Client: How can an antibody grip a surface that mixes acidic and basic side chains with hydrophobic patches and exposed backbone? My target is a Roadblock/LAMTOR2 domain-containing protein from Bdelloidea.

The target sequence: MAFREVEGLLDRILALENVSGYVCMNPTGVPIRTTFDDEYTTKLVTQLHPFLERIKRTANHIGLKSVNELRLKTQKCEFLIRTDKECSFIVVQRQKKTKIETED

The starting Fv, numbered sequentially along each chain: VH: QVQLQESGPGLVKPSETLSLTCTVSGYSIDPGFSYGWIRQPPGKGLEWIGSIYHSEKTYYNPSLKTRVTISVDTSKNQFSLKLSSVTAADTAVYYCARSIGTYIIRGKRYSIRITIWGQGTMVTVSS VL: QSALTQPPSASGSPGQSVTISCTGTSSDIGKYNAVSWYQQHPGKAPKLMIYEVSKRPSGVPDRFSGSKSGNTASLTVSGLQAEDEADYYCSSYAGNYRLVFGGGTKLTVL

The two are predicted to dock like this:
Amino acid sequence: MAFREVEGLLDRILALENVSGYVCMNPTGVPIRTTFDDEYTTKLVTQLHPFLERIKRTANHIGLKSVNELRLKTQKCEFLIRTDKECSFIVVQRQKKTKIETED
Amino acid sequence: QVQLQESGPGLVKPSETLSLTCTVSGYSIDPGFSYGWIRQPPGKGLEWIGSIYHSEKTYYNPSLKTRVTISVDTSKNQFSLKLSSVTAADTAVYYCARSIGTYIIRGKRYSIRITIWGQGTMVTVSS
Amino acid sequence: QSALTQPPSASGSPGQSVTISCTGTSSDIGKYNAVSWYQQHPGKAPKLMIYEVSKRPSGVPDRFSGSKSGNTASLTVSGLQAEDEADYYCSSYAGNYRLVFGGGTKLTVL
Repeated sequence: MAFREVEGLLDRILALENVSGYVCMNPTGVPIRTTFDDEYTTKLVTQLHPFLERIKRTANHIGLKSVNELRLKTQKCEFLIRTDKECSFIVVQRQKKTKIETED
Repeated sequence: QVQLQESGPGLVKPSETLSLTCTVSGYSIDPGFSYGWIRQPPGKGLEWIGSIYHSEKTYYNPSLKTRVTISVDTSKNQFSLKLSSVTAADTAVYYCARSIGTYIIRGKRYSIRITIWGQGTMVTVSS
Repeated sequence: QSALTQPPSASGSPGQSVTISCTGTSSDIGKYNAVSWYQQHPGKAPKLMIYEVSKRPSGVPDRFSGSKSGNTASLTVSGLQAEDEADYYCSSYAGNYRLVFGGGTKLTVL
């Protein structure tokens, strides 16, 4: 995928209403690209990378081939983690308050 | 959809503290954006004051750093500016703002852009 | 006062093109691909027109374009229209999560 195509996709992700930002990290958990400041980026990768590696190990022991996607929902936000061979993307999404207030 | 609205006193006496609040509506304050303040003296250009990230880390214009505090109150969905020891030179329209950054760490390619501005509030420093 | 240098004014006739320059240093514009341009009509807040040198946000007409060479960035407004009359400010990332602004350029449509 060309560099401009990847940047275009990341810009579209940032344009989504409830997206707070993202981090891209390499397979060893080193951040490559982030929309957060250094302190928060470090906190995310140092906590979520080992967690993701443990989940991959657990899935393998259960007999699953791979973990493609992990979703972690909390009271305040949701982390969507997608993994491929070369990098992992952590997307942070805010829980939708306005959807609850205007439920149809 | 997301709106920022400044509030606070329009008149502040010299040597006192200028205090402004920005209320964020349509969106919860969250870690992906930075929130900050820009000012514009009458008839003059824009000056960045500082920003706060959800990590609560703050970054300030070096020329103002000793007098500026920016803080966030997530329970009220507000962030605020305090500027101490004001003089007539601090008379300006004050804007609150939300910014997006993109940082490519190995390439040292860093950018910040302001995507949402408040409407601005005039603060006059006068006896 | 301003960290980035812009001409105080620029002008053009309807339908023409106008280019506004923004000169910084090797520590800001020359180092980062992080130039933004903001349009400000009288009495209103600024609006983002260009970011990361040449990218346009959704809703900004393609007659607004940006570029840079060395320490100088440029905003070009082609097909000039009356509503383009406004003040234009450049900004750049200046390291350590700081922003700097230009002094502004008043664009007059003749």

Consultant: It has to match shape, charge and hydrogen bonding together. Every structure and binding effect here comes from computation, not experiment. Each variant is compared with the template, the best design so far.

Client: What is predicted for binding with VH Y103K?

Consultant: Improvement. In CDR-H3, tyrosine rests against target Thr34, Thr35 and Phe36. Lysine gives that up but keeps the backbone hydrogen bond to Thr34 and adds a salt bridge to target Asp38. In this setting the charge pair seems to outweigh the losses, which include VH Arg109's bridge to target Glu7. This becomes the template.

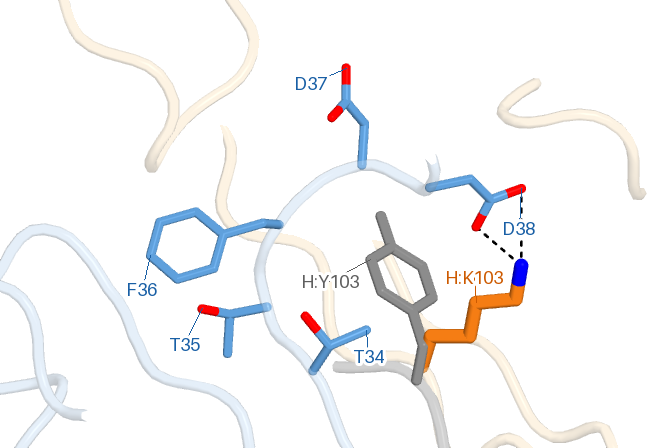
VH Y103K near target Thr34 and Asp38, with the old side chain gray, the new one orange and target residues blue. In every panel, a dashed line is a polar contact in that particular model; the text follows the consensus of the predictions, so the two can differ.

Client: Is VH I105V with VL Y51S an upgrade?

Consultant: No, a predicted downgrade. Valine in CDR-H3 keeps isoleucine's contacts with target Pro31 and Ile32, while the framework serine loses tyrosine's light touch on target Asp11. VL Glu52 also nears Asp11, possibly repelling it. Neither substitution can be blamed alone.

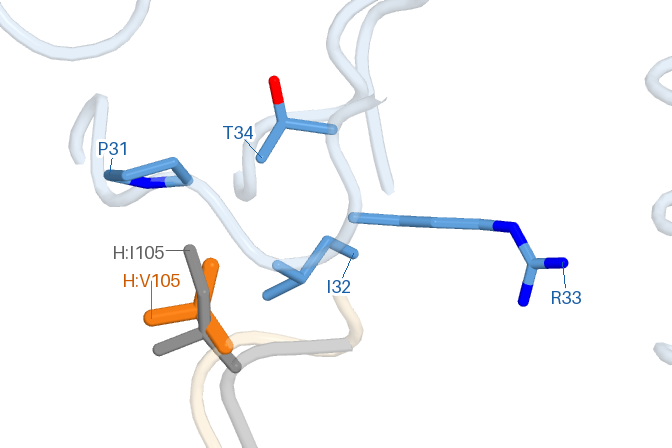
VH I105V beside target Pro31 and Ile32.

Client: Does VH P31G do anything to binding?

Consultant: Yes, it is predicted to weaken it. This CDR-H1 proline leans on target Tyr40, whereas glycine only grazes Ser20 and Arg94. VH Asp30 also loses its hydrogen bond to target Ser20. The ring probably supplies both nonpolar surface and loop rigidity.

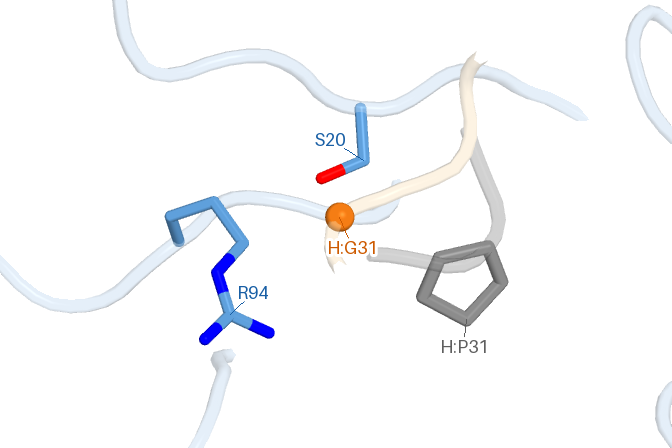
VH P31G near target Ser20 and Arg94, with the old binder overlaid on the new pose.

Client: True or false: VH K103Q changes binding very little.

Consultant: False; predicted binding deteriorates. Glutamine retains the backbone bond to target Thr34 but loses the salt bridge to Asp38, suggesting that length and polarity cannot replace lysine's charge.

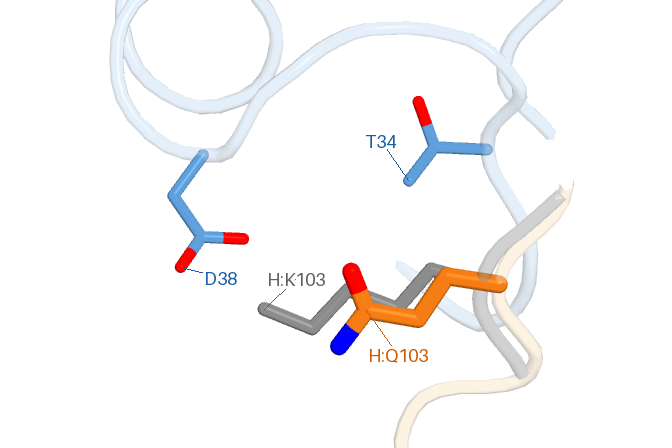
VH K103Q with target Thr34 and Asp38.

Client: A verdict on the predicted effect of VH S55Y?

Consultant: Decline. Serine in CDR-H2 hydrogen-bonds to target Asp37; tyrosine finds no lasting partner, and VH Pro31 parts from target Tyr40. The bulky ring may fit poorly here.

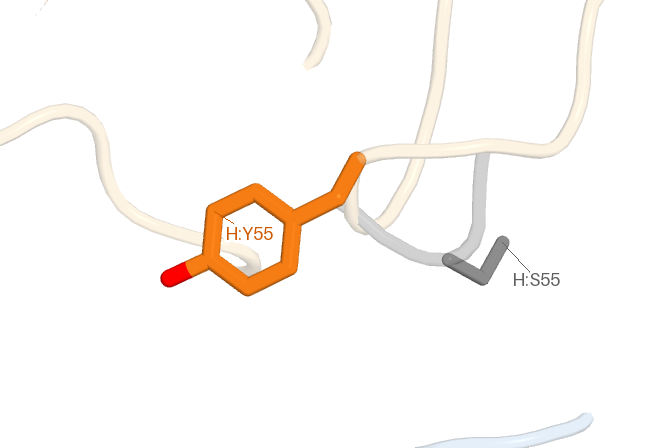
VH S55Y, with the old binder overlaid on the new pose and no target residue near enough to draw.

Client: Does VH K103Y with VL K55N improve on the template?

Consultant: No, it is a large predicted downgrade. Both lysines form salt bridges in the template: VH Lys103 to target Asp38, and VL Lys55, in CDR-L2, to target Glu7 and Asp11. Losing both may be too much, but the variant cannot be placed reliably, so its contacts are unknown.

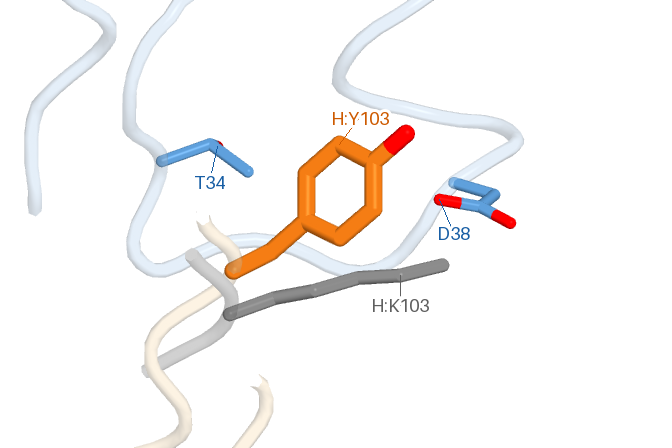
VH K103Y with target Thr34 and Asp38.

Client: Do VH G26L and VH R113N together affect binding?

Consultant: Yes, they weaken it in the prediction. Leucine in CDR-H1 brushes target Lys97, where glycine had no steady partner, and asparagine in CDR-H3 loses arginine's faint contact with target Leu14. These marginal changes don't explain the result.

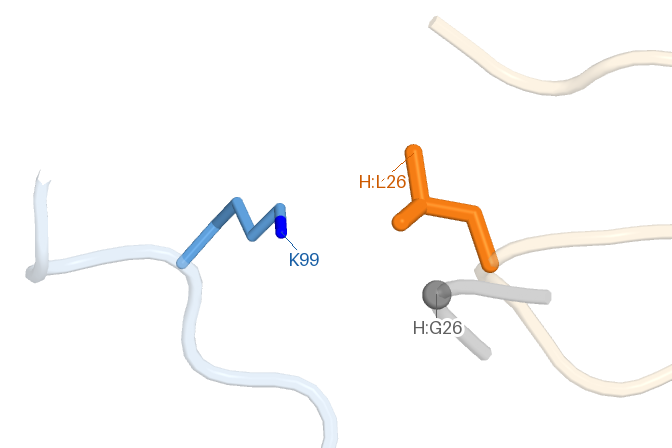
VH G26L near target Lys99.

Client: True or false: VH G32F leaves binding much as it is.

Consultant: False; modelled binding deteriorates sharply. This CDR-H1 glycine lies just within reach of target Ser20, Thr35 and Phe36. Phenylalanine presses against Ser20, Tyr40, Cys77 and Val92, while VH Pro31 loses target Tyr40. The added contact probably comes at the cost of distorting a close-fitting loop.

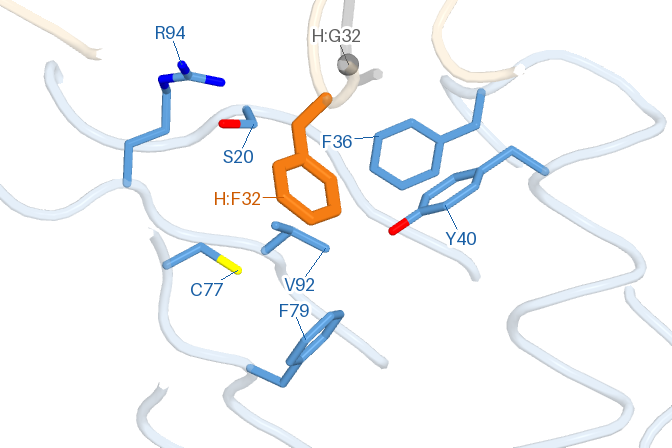
VH G32F among target Ser20, Tyr40, Cys77 and Val92.

Client: Your prediction for VH G101H with VL Y51R?

Consultant: Decline. Histidine in CDR-H3 extends glycine's glancing contacts from target Thr34 and Thr35 to Phe36 and Asp37, and arginine turns a light touch on target Asp11 into a salt bridge. Crowding by histidine could outweigh that gain, but the two effects aren't separable.

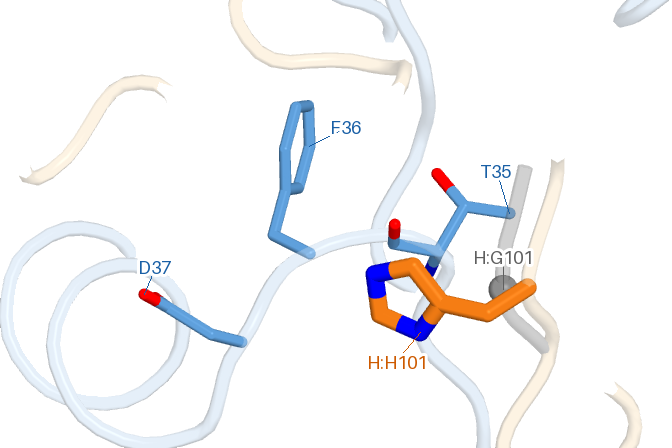
VH G101H beside target Thr35, Phe36 and Asp37.

Client: Is VH D30H an upgrade?

Consultant: No, it's computed to be a downgrade. Aspartate in CDR-H1 hydrogen-bonds to target Ser20, while histidine merely rests against Ser20 and Arg94. A hydroxyl with an arginine nearby likely suits a carboxylate better.

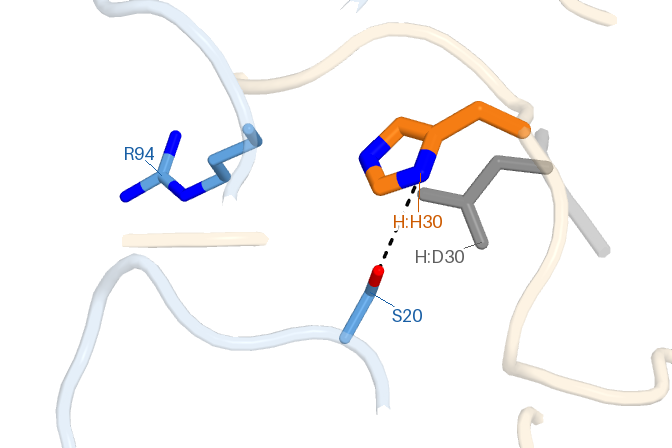
VH D30H with target Ser20 and Arg94.

Client: Does VH I100R make any difference to binding?

Consultant: Yes, it is expected to strengthen it. Isoleucine in CDR-H3 hardly reaches target Leu14. Arginine lies against it and hydrogen-bonds to the backbone of target Val19 and Ser20, although VH Phe33 loses contact with Ser20. A long side chain tipped with donors seems well suited to those strand carbonyls. This is the new template.

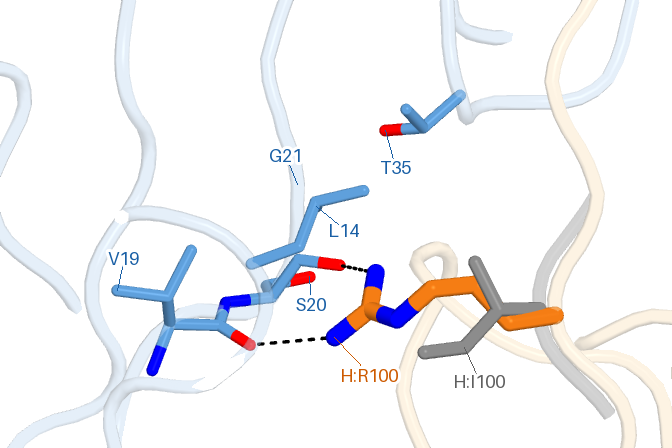
VH I100R with target Leu14, Val19 and Ser20.

Client: True or false: VH S28P with VH K103Y hardly changes binding.

Consultant: False; predicted binding improves. Proline in CDR-H1 settles against target Arg94, which serine only skims, and may stiffen the loop. Tyrosine trades the bridge to target Asp38 for renewed contact along Thr34, Thr35 and Phe36, while VH Arg100 slips off target Leu14. Both substitutions enter the template, with the credit undivided.

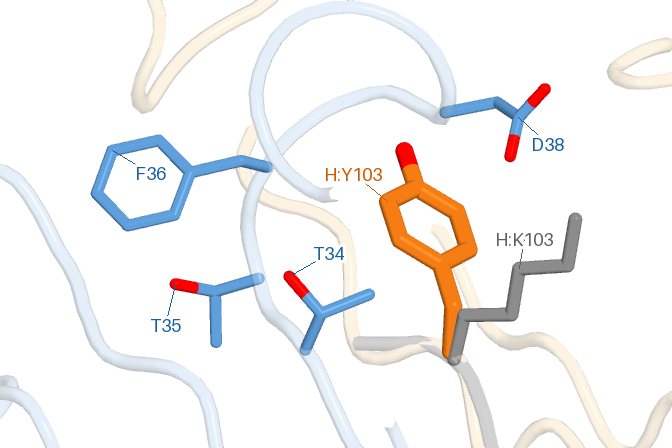
VH K103Y with target Thr34, Thr35, Phe36 and Asp38.

Client: What does the prediction give for VH G32S?

Consultant: Decline, and a steep one. Glycine sits close to target Ser20, Thr35 and Phe36; with serine, no dependable pose emerges. Since small and large replacements both fare badly, the loop may need glycine's lack of bulk or its backbone freedom.

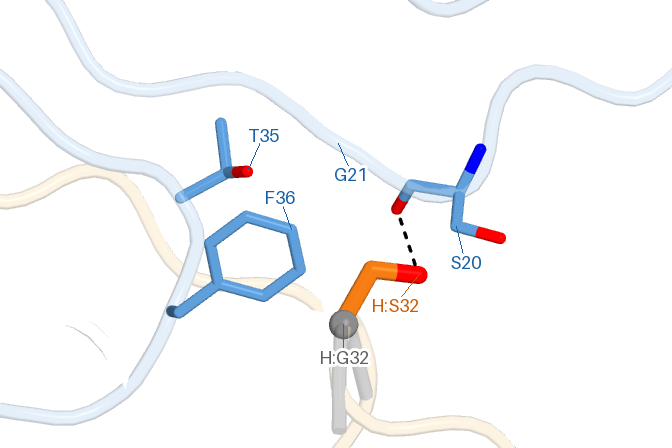
VH G32S near target Ser20, Thr35 and Phe36.

Client: Is VH P28S with VH G32F a step up?

Consultant: No, a large predicted step down. Serine loosens the contact with target Arg94. Phenylalanine pushes against target Ser20, Phe36, Cys77 and Val92, while VH Tyr27 loses target Asn18 and VH Pro31 loses Phe36. This resembles G32F alone, so serine's share is unclear.

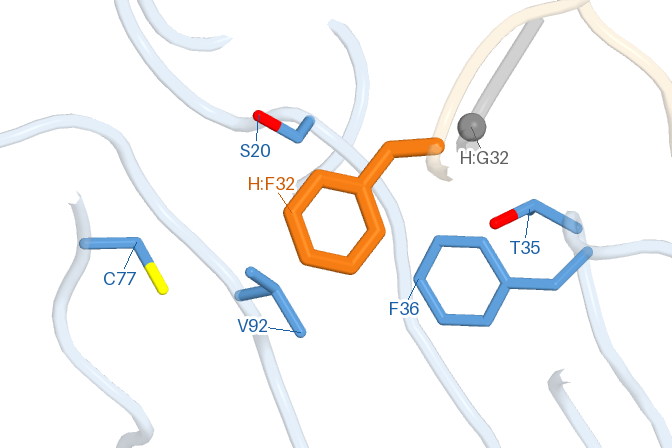
VH G32F among target Ser20, Phe36, Cys77 and Val92.

Client: Does VH S55N do anything to binding?

Consultant: Not really, it's predicted to be neutral, so the template stays. Asparagine keeps serine's contact with target Glu39 but drops the hydrogen bond to Asp37. A new salt bridge from VH Lys57 to target Asp38 may compensate. Compact polar residues seem to fit better here than tyrosine.

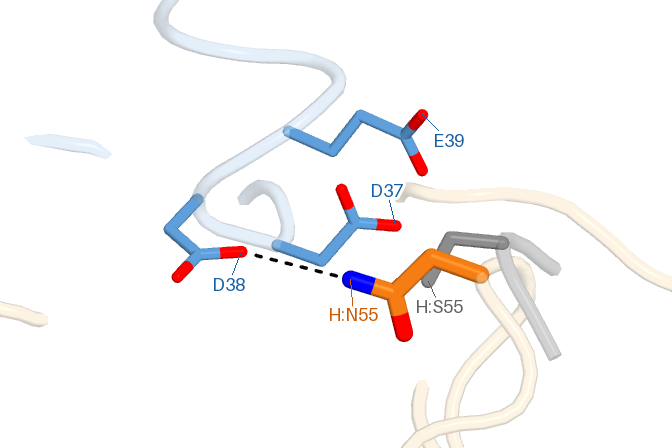
VH S55N beside target Asp37, Asp38 and Glu39.

Client: True or false: VH Y27Q with VH I104W matters little for binding.

Consultant: False; computed binding deteriorates greatly. In CDR-H1, glutamine gains a hydrogen bond to target Arg94 but loses tyrosine's contact with Asn18, and VH Pro28 comes away from Arg94. In CDR-H3, tryptophan keeps isoleucine's contact with target Arg33 and adds Phe3. Either the lost ring or the added bulk could be responsible.

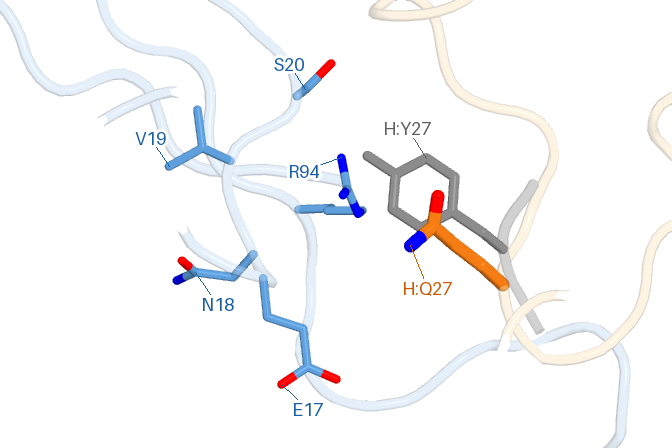
VH Y27Q near target Asn18 and Arg94.

Client: Which design comes out best overall?

Consultant: The one carrying VH S28P and VH I100R, with Tyr103 restored. Its modelled interface is confident, and it is predicted to bind far better than the start.

Its sequence: VH: QVQLQESGPGLVKPSETLSLTCTVSGYPIDPGFSYGWIRQPPGKGLEWIGSIYHSEKTYYNPSLKTRVTISVDTSKNQFSLKLSSVTAADTAVYYCARSRGTYIIRGKRYSIRITIWGQGTMVTVSS VL: QSALTQPPSASGSPGQSVTISCTGTSSDIGKYNAVSWYQQHPGKAPKLMIYEVSKRPSGVPDRFSGSKSGNTASLTVSGLQAEDEADYYCSSYAGNYRLVFGGGTKLTVL

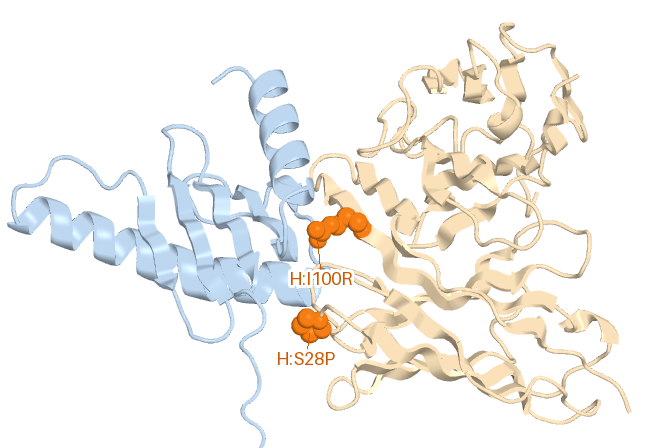
The final complex, with the target pale blue, the binder pale orange and side chains that differ from the start as orange spheres.

Client: So what does this target want from a binder?

Consultant: The predictions favor a CDR-H3 that engages its backbone: VH Arg100 donating hydrogen bonds to target Val19 and Ser20, and VH Tyr103 and Ile105 pairing with target Thr34 and Ile32. VH position 103 can use an aromatic ring along target Phe36 or a positive charge toward Asp38, depending on context.

In CDR-H1, they favor VH Tyr27 and Pro28 against target Arg94, the carboxylate of VH Asp30 by target Ser20 and Arg94, the ring of VH Pro31 on target Phe36 and Tyr40, and glycine at VH 32. VH 55 suits a compact polar residue, and VL Lys55 supplies a positive charge facing target Asp11.

They argue against replacing VH Gly32 or Pro31, putting glutamine at VH 103 or a bulky ring at VH 55, and assuming that extra contact means a better fit.